# What does the Sel1 repeat family protein want from a nanobody?

The target is a Sel1 repeat family protein from Streptomyces, and the binder is a nanobody, each numbered sequentially along the chain shown.

Target: MSVPATPDAALWRLVRAAYDDGHPISMQDAARAAELGYVQGMVVYGIGLGNVGRDAEAEGWLRRSITHGDPMGSVALGTLYLDRGDLDEAERVIRPVAESGNAGAKEALAEIRQRRAARR

Starting nanobody: QVQLVESGGGLVQPGGSLRLSCAASGSITSFNAMGWYRQAPGEQRESVASMTSDGRTNYADSVKGRFTISRDNAKNTVALQMNSLKPEDTAVYYCHAEGRDLGVGILYWGQGTQVTVSS

Co-folded model of the target and the binder:
Amino acid sequence: MSVPATPDAALWRLVRAAYDDGHPISMQDAARAAELGYVQGMVVYGIGLGNVGRDAEAEGWLRRSITHGDPMGSVALGTLYLDRGDLDEAERVIRPVAESGNAGAKEALAEIRQRRAARR
Amino acid sequence: QVQLVESGGGLVQPGGSLRLSCAASGSITSFNAMGWYRQAPGEQRESVASMTSDGRTNYADSVKGRFTISRDNAKNTVALQMNSLKPEDTAVYYCHAEGRDLGVGILYWGQGTQVTVSS
């Protein structure tokens, strides 16, 4: 999905600031960025949706970001599954990204394995 | 799940006082900043007061000296003491909070509480 050139430059800057530097973005702006096809917007909005309990929508957006190759989408989706106790789905999503060297995914994978060992 | 729940709004006479409270519910244990915005009919939403986690405050010029923001970090609440209320303070007041998850920054809003100042 292509990124619009002009009317979204300000939105793009807000999305990158939130994604890269943790500067706050509104859920409304994150939604607009995701709907326009910004992959980083899909990740930001997906995280926000999960945080407010809209898990099915979060999963949908995060899966879309993953199809575009954003490893943070996999980390976020895996964390969503982990928070629900879906350890198998969490590991399935996280493992390939952890094995490719992503530090956040490695931390998530370690947490998944620790919780699995503690489960019984 | 993050939810912000406001309380304390209502009808008050000019010169009166109200205390708004906003509690964060869910699993988030800390926020970088919390505060209040307001929106009067036909107006744009404006910042009223905010407080960072380290206690730095910011107030709109129109409320300085009359409104005081405070936080209870142990309860994840923010309160706005509003004294010497004027009809111009009539608005829906929204709690907001800035949180981070996985390094990503997101702004959260409450549903709003109505404050009406009229004789």

Every structure and every effect discussed here is computed, from predicted complexes judged at the binding interface, and none of it is measured.

## 1. N32D and L107M

Suppose the first candidate changes N32 in CDR1 to D and L107 in CDR3 to M. Do these edits tend to improve or spoil binding to the target? Together they are predicted to improve it, by a large margin, and both are carried forward in the new incumbent. The binder's L107 makes a backbone H-bond to the target's I25. M107 keeps that bond and also rests against P24, perhaps because methionine's side chain is long and flexible. Position 32 has no steady target contact before or after, but the edits arrive together, so their shares can't be separated.

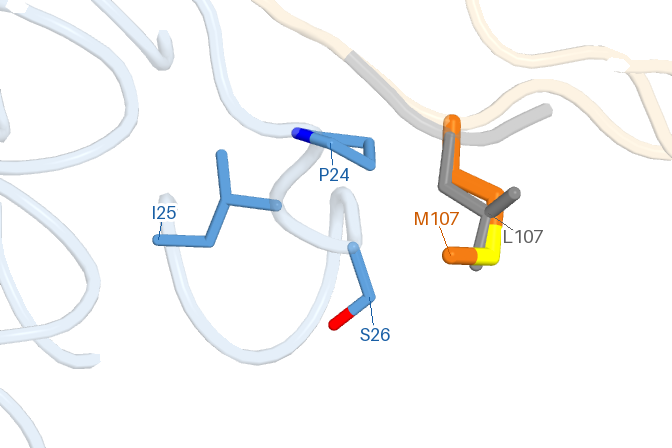
Close-up of L107M, with the old side chain gray, the new one orange and the target's P24, I25 and S26 blue. Each close-up shows one of several predicted models, with close polar atoms joined by dashes; the discussion ignores those that don't recur across predictions.

## 2. G105W

Is G105W, in the middle of CDR3, likely to hurt the interaction with the target? Yes, the model expects it to hurt badly, and the incumbent stays. G105 has no side chain, and its backbone H-bonds to the target's A18 and I25. With W105 the prediction no longer settles on a trustworthy placement. A likely reason is sheer bulk, where glycine had asked for no room at all.

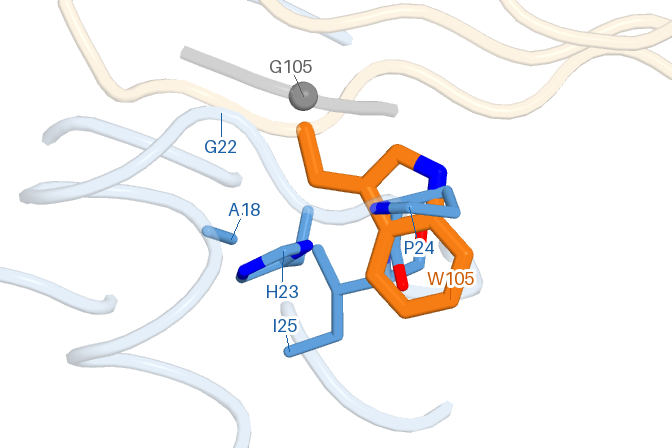
Close-up of G105W laid onto the earlier design's pose, with the target's A18, G22, H23, P24 and I25.

## 3. G105L

Tighter or looser binding after G105L, a smaller side chain at the same place? Looser, and again by a large margin in the prediction, so the incumbent is unchanged. The same backbone H-bonds to A18 and I25 are at stake, and L105 gives no dependable pose either. Leucine is smaller than tryptophan but just as greasy, which suggests that a large hydrophobic side chain is unwelcome here.

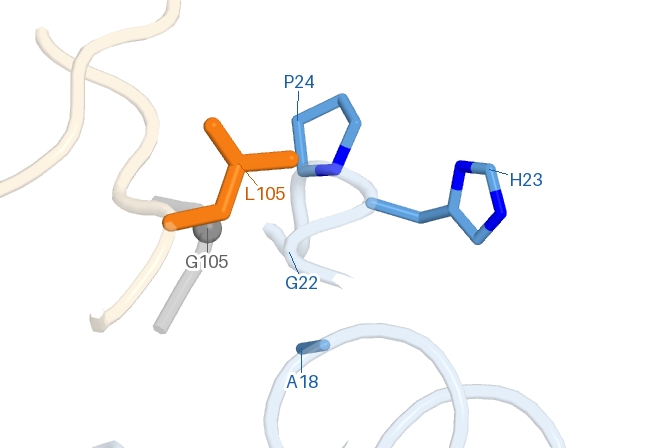
Close-up of G105L laid onto the earlier design's pose, with the target's A18, G22, H23 and P24.

## 4. L102N

True or false: L102N, in CDR3, would cost the binder some of its binding to the target? True; a large loss is predicted, and the edit is dropped. L102 nestles against the target's I47, V75 and A76, a greasy patch formed by its helices. Asparagine is polar, so it probably makes a poor partner for that patch, and the modelled complex loses its definition.

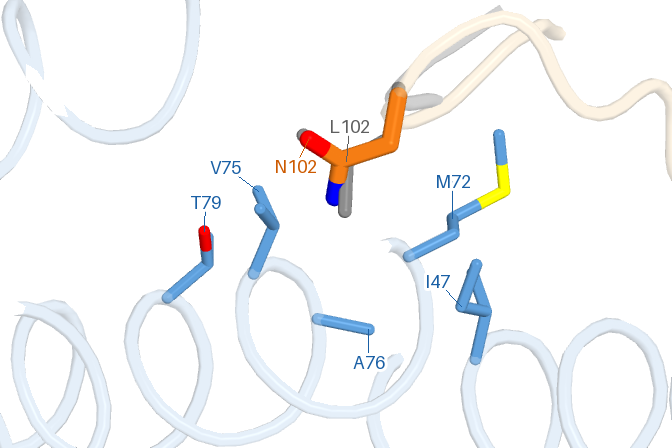
Close-up of L102N, with the target's I47, M72, V75, A76 and T79.

## 5. R100I

What about R100I, near the start of CDR3: does it improve binding or spoil it? It is predicted to spoil it severely, and the incumbent keeps R100. The arginine lies against the target's G22, while I100 hardly reaches it. An H-bond from the binder's S27 to N51 disappears as well. Isoleucine is shorter and uncharged, which may explain the weaker hold on G22.

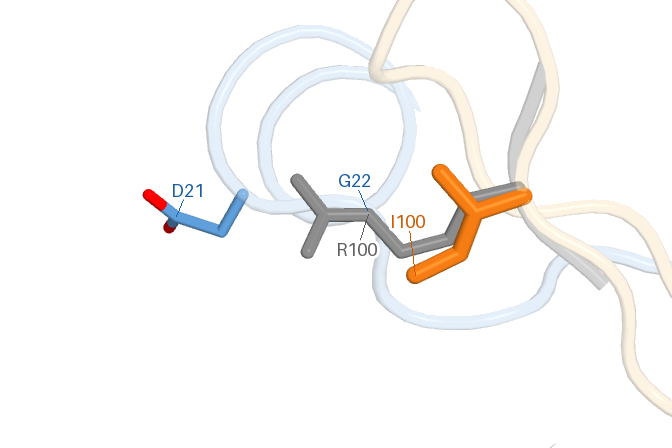
Close-up of R100I, with the target's D21 and G22.

## 6. E98I

Would E98I, at the base of CDR3, hurt the interaction? Yes, very much so by the model's reckoning, and E98 remains in the incumbent. E98 sits against the target's P24, and I98 yields no reliable pose in which to look for a replacement contact. The edit removes a negative charge and adds a greasy side chain, but the contacts don't show which of these matters.

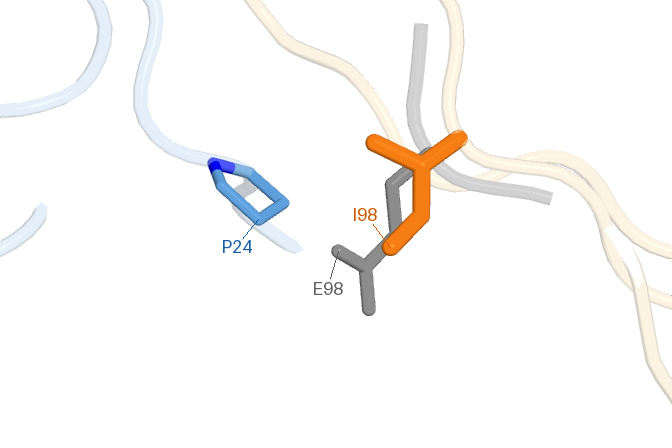
Close-up of E98I, with the target's P24.

## 7. M107F

Position 107 again, now M107F: tighter or looser? Looser, with a large predicted loss, so M107 stays. The methionine rests on P24 while its backbone H-bonds to I25, and with F107 the predicted arrangement can't be trusted. Both side chains are hydrophobic, so greasiness alone isn't enough; the rigid aromatic ring may simply fit less well than a flexible chain.

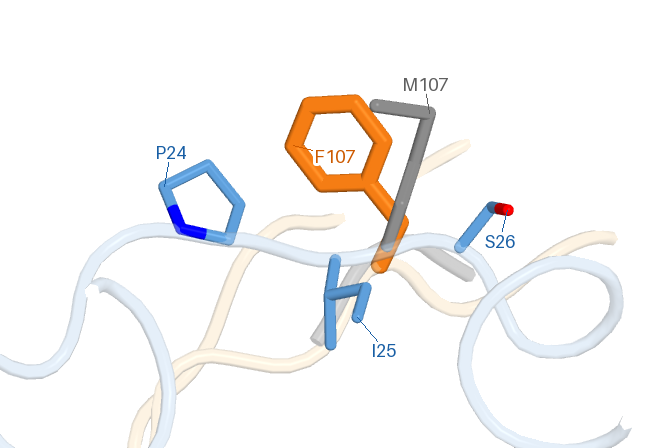
Close-up of M107F, with the target's P24, I25 and S26.

## 8. V104T

True or false: V104T, a change of almost no size in CDR3, costs the binder some of its binding? True, and the predicted cost is large; the incumbent stands. V104 presses on the target's V44 and I47, both hydrophobic. Threonine has nearly the same shape but carries a hydroxyl group, so polarity is the likelier culprit. No confident complex emerges with T104.

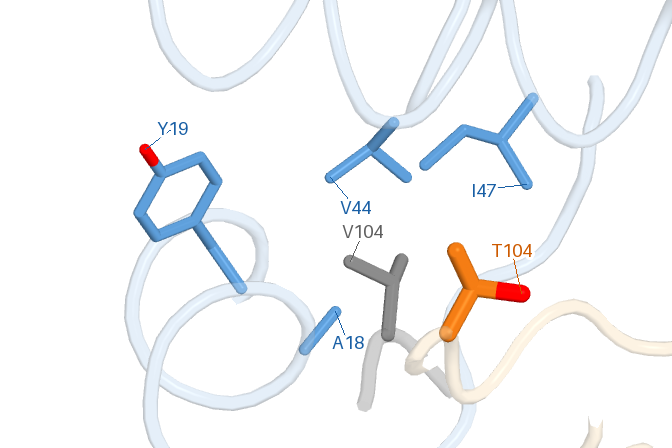
Close-up of V104T laid onto the earlier design's pose, with the target's A18, Y19, V44 and I47.

## 9. D101R

Now a reversal of charge in CDR3, D101R. Does it improve binding or spoil it? It is predicted to improve it, and R101 joins the incumbent. D101 touches I47 and H-bonds to N51. R101 still touches I47 but trades that H-bond for a salt bridge with the target's D83, a natural match of opposite charges.

The whole pose shifts too. The binder's Q3 and F31 now meet V52 and R100 H-bonds to the backbone of G22, while contacts from Q1 and V2 are lost.

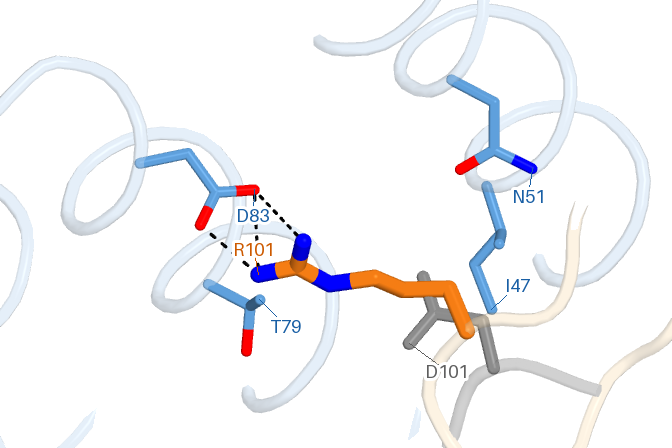
Close-up of D101R, with the target's I47, N51, T79 and D83.

## 10. I28W and G103H

Are I28W in CDR1 and G103H in CDR3, made together, likely to hurt the interaction? Yes, the prediction is worse, though not drastically, and neither edit is kept. W28 gains a contact with the target's V52 where I28 had none, but the binder's F31 loses its own contact with V52. H103 brushes A18 and G22 as lightly as G103 does. The contacts leave the cause open, and the pairing hides which edit is to blame.

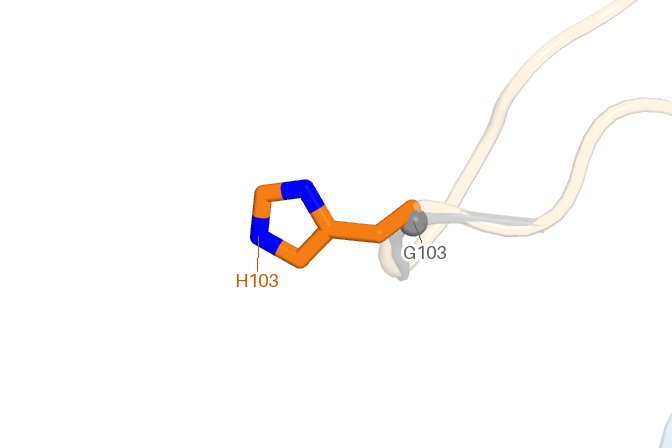
Close-up of G103H, old side chain gray and new one orange, with no target residue close enough to be drawn.

## 11. F31Y, I106F and M107G

Three edits at once: F31Y in CDR1, with I106F and M107G in CDR3. Tighter or looser? Looser, by the model's estimate, and the incumbent is untouched. Y31 gives up F31's contact with V52. F106 swaps M27 for I25 and I47 while keeping V44 and G48. G107 retains a backbone H-bond to I25 but loses the side chain that lay on P24, I25 and S26. That loss may contribute, though the trio can't be untangled.

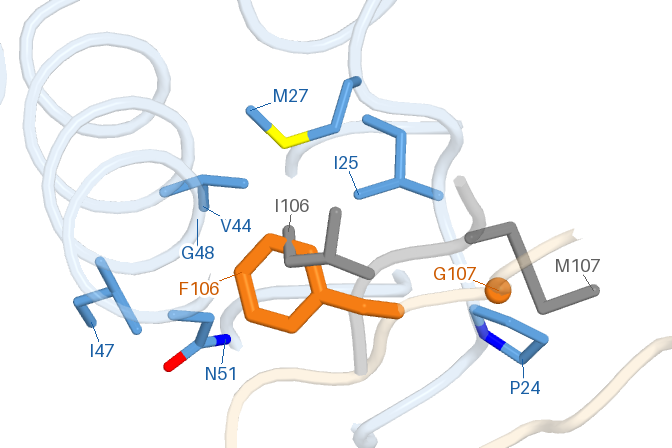
Close-up of I106F and M107G, with the target's P24, I25, M27, V44, I47, G48 and N51.

## 12. G103D

True or false: G103D, on its own, costs the binder some binding? True; a moderate loss is predicted, and G103 stays. Yet D103 grazes A18 and G22 just as G103 does, so the contacts don't explain the result. Glycine is unusually flexible, and the loop may rely on that here, but this is only a guess.

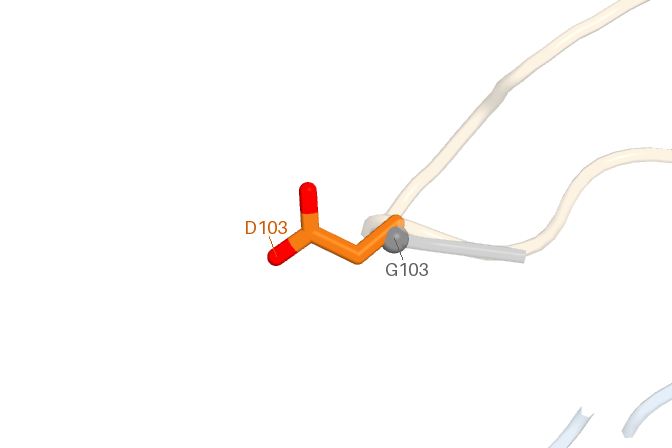
Close-up of G103D, old side chain gray and new one orange, with no target residue close enough to be drawn.

## 13. Y108H

Y108 closes the CDR3 contact surface. Does Y108H improve binding or spoil it? The prediction is that it spoils it badly, and Y108 is retained. The tyrosine lies on M27, G48 and V52 and H-bonds to both N51 and the backbone of G48. H108 keeps most of this but loses the bond to G48, and F31 lets go of V52. Histidine's smaller ring may be the reason.

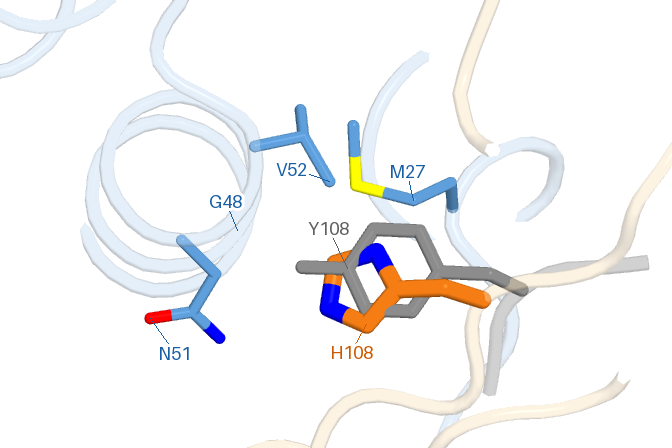
Close-up of Y108H, with the target's M27, G48, N51 and V52.

## 14. I28V and F31P

Would I28V and F31P, both in CDR1, hurt the interaction? Yes, somewhat, in the model's view, and the incumbent holds. This is puzzling at first, because V28 gains a contact with V52 and a backbone H-bond to N51. Against that, P31 loses F31's place on V52, and Y108 slips off G48. The contacts don't settle the matter, nor which edit is responsible.

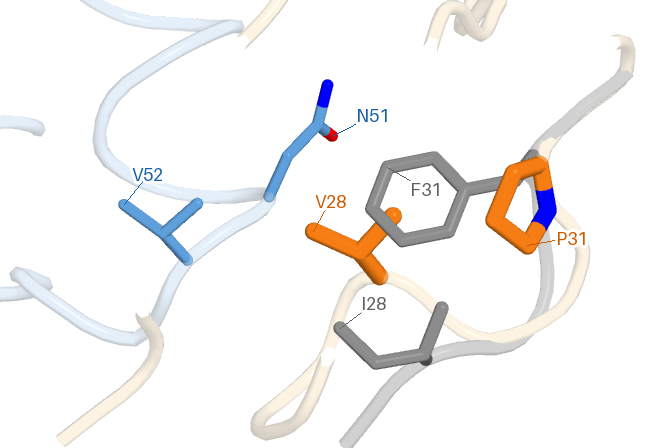
Close-up of I28V and F31P, the old binder laid onto the new pose, with the target's N51 and V52.

## 15. G99H

Tighter or looser after G99H, early in CDR3? Tighter, according to the prediction, and H99 enters the incumbent. G99 scarcely meets the target's N51, whereas H99 lies against it, plausibly because there is now a side chain to do so. Around it, S27 reaches V52 and L102 reaches T79, while Q3 and F31 leave V52 and R101 leaves I47.

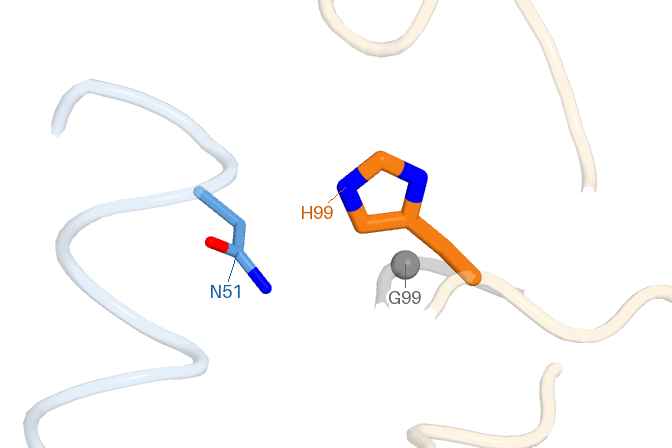
Close-up of G99H, with the target's N51.

## 16. I28V, R101L and Y108W

True or false: I28V with R101L and Y108W, the last two in CDR3, would cost the binder some of its binding? True, with a large predicted loss, and all three are discarded. L101 touches I47 and T79 but can't form R101's salt bridge with D83, since leucine has no charge. L102 also loses I47 and T79. W108 adds V52 to M27, and V28 moves from V52 to N51. The lost salt bridge is a reasonable suspect, not a proven one.

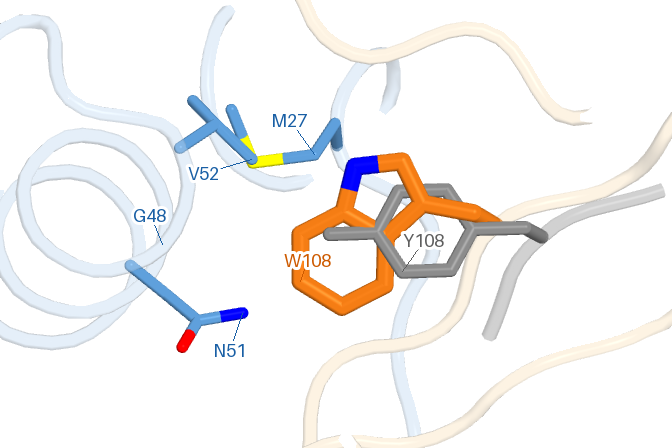
Close-up of Y108W, with the target's M27, G48, N51 and V52.

## 17. S27G, A33L and G105N

Finally, S27G and A33L in CDR1 join G105N in CDR3. Do they improve binding or spoil it? Together they are predicted to improve it, and all three are carried forward. G27 gives up S27's contact with V52, and position 33 has no steady target contact either way. N105 keeps the backbone H-bond to I25 and adds contact with P24; M107 also gains I25. Asparagine's polarity may suit this loop, but the credit belongs to the set.

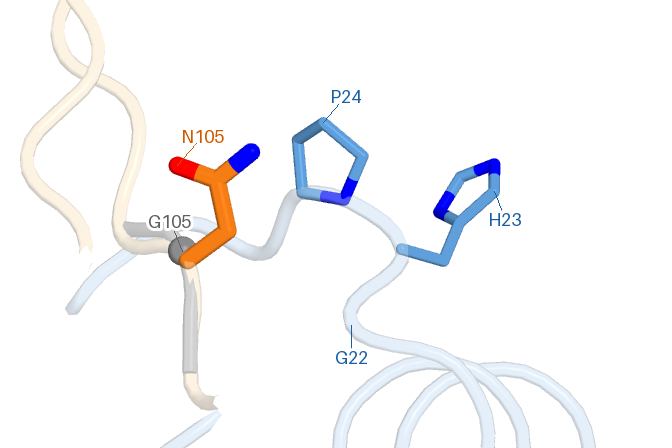
Close-up of G105N, with the target's G22, H23 and P24.

## What this target wants

The best design overall is this last incumbent, predicted to be far better than the start. It carries S27G, N32D, A33L, G99H, D101R, G105N and L107M.

Final nanobody: QVQLVESGGGLVQPGGSLRLSCAASGGITSFDLMGWYRQAPGEQRESVASMTSDGRTNYADSVKGRFTISRDNAKNTVALQMNSLKPEDTAVYYCHAEHRRLGVNIMYWGQGTQVTVSS

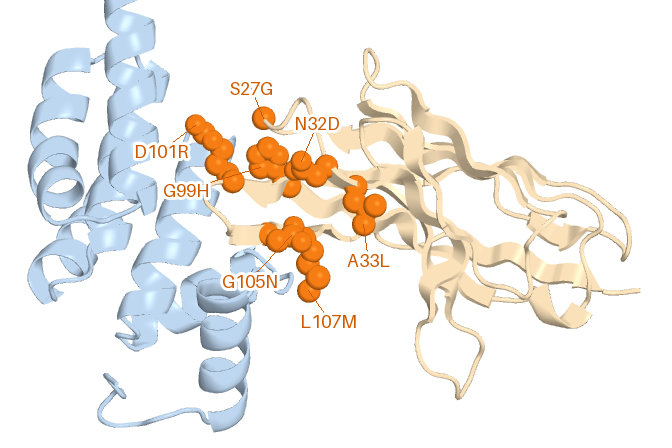
The whole final complex, target pale blue and binder pale orange, with the side chains that differ from the start as orange spheres.

The predictions favor a binder that works mainly through CDR3. Positions 102 and 104 face the hydrophobic helix surface around V44, I47 and A76, and want greasy side chains; a polar swap at either is predicted to be costly. Position 101 favors arginine, which can pair with D83.

Near the target's P24 and I25, position 107 favors flexible methionine over phenylalanine. Position 105 rejects large hydrophobic side chains, while asparagine is acceptable at least in the company it kept. E98 and R100 are best left alone, as is Y108, though tryptophan there was tried only alongside other edits. Histidine at 99 helps by meeting N51.

G103 is best kept as glycine, although the contacts don't say why. In CDR1, the edits tried at 28 and 31 all came in losing groups, so they advise caution rather than a rule.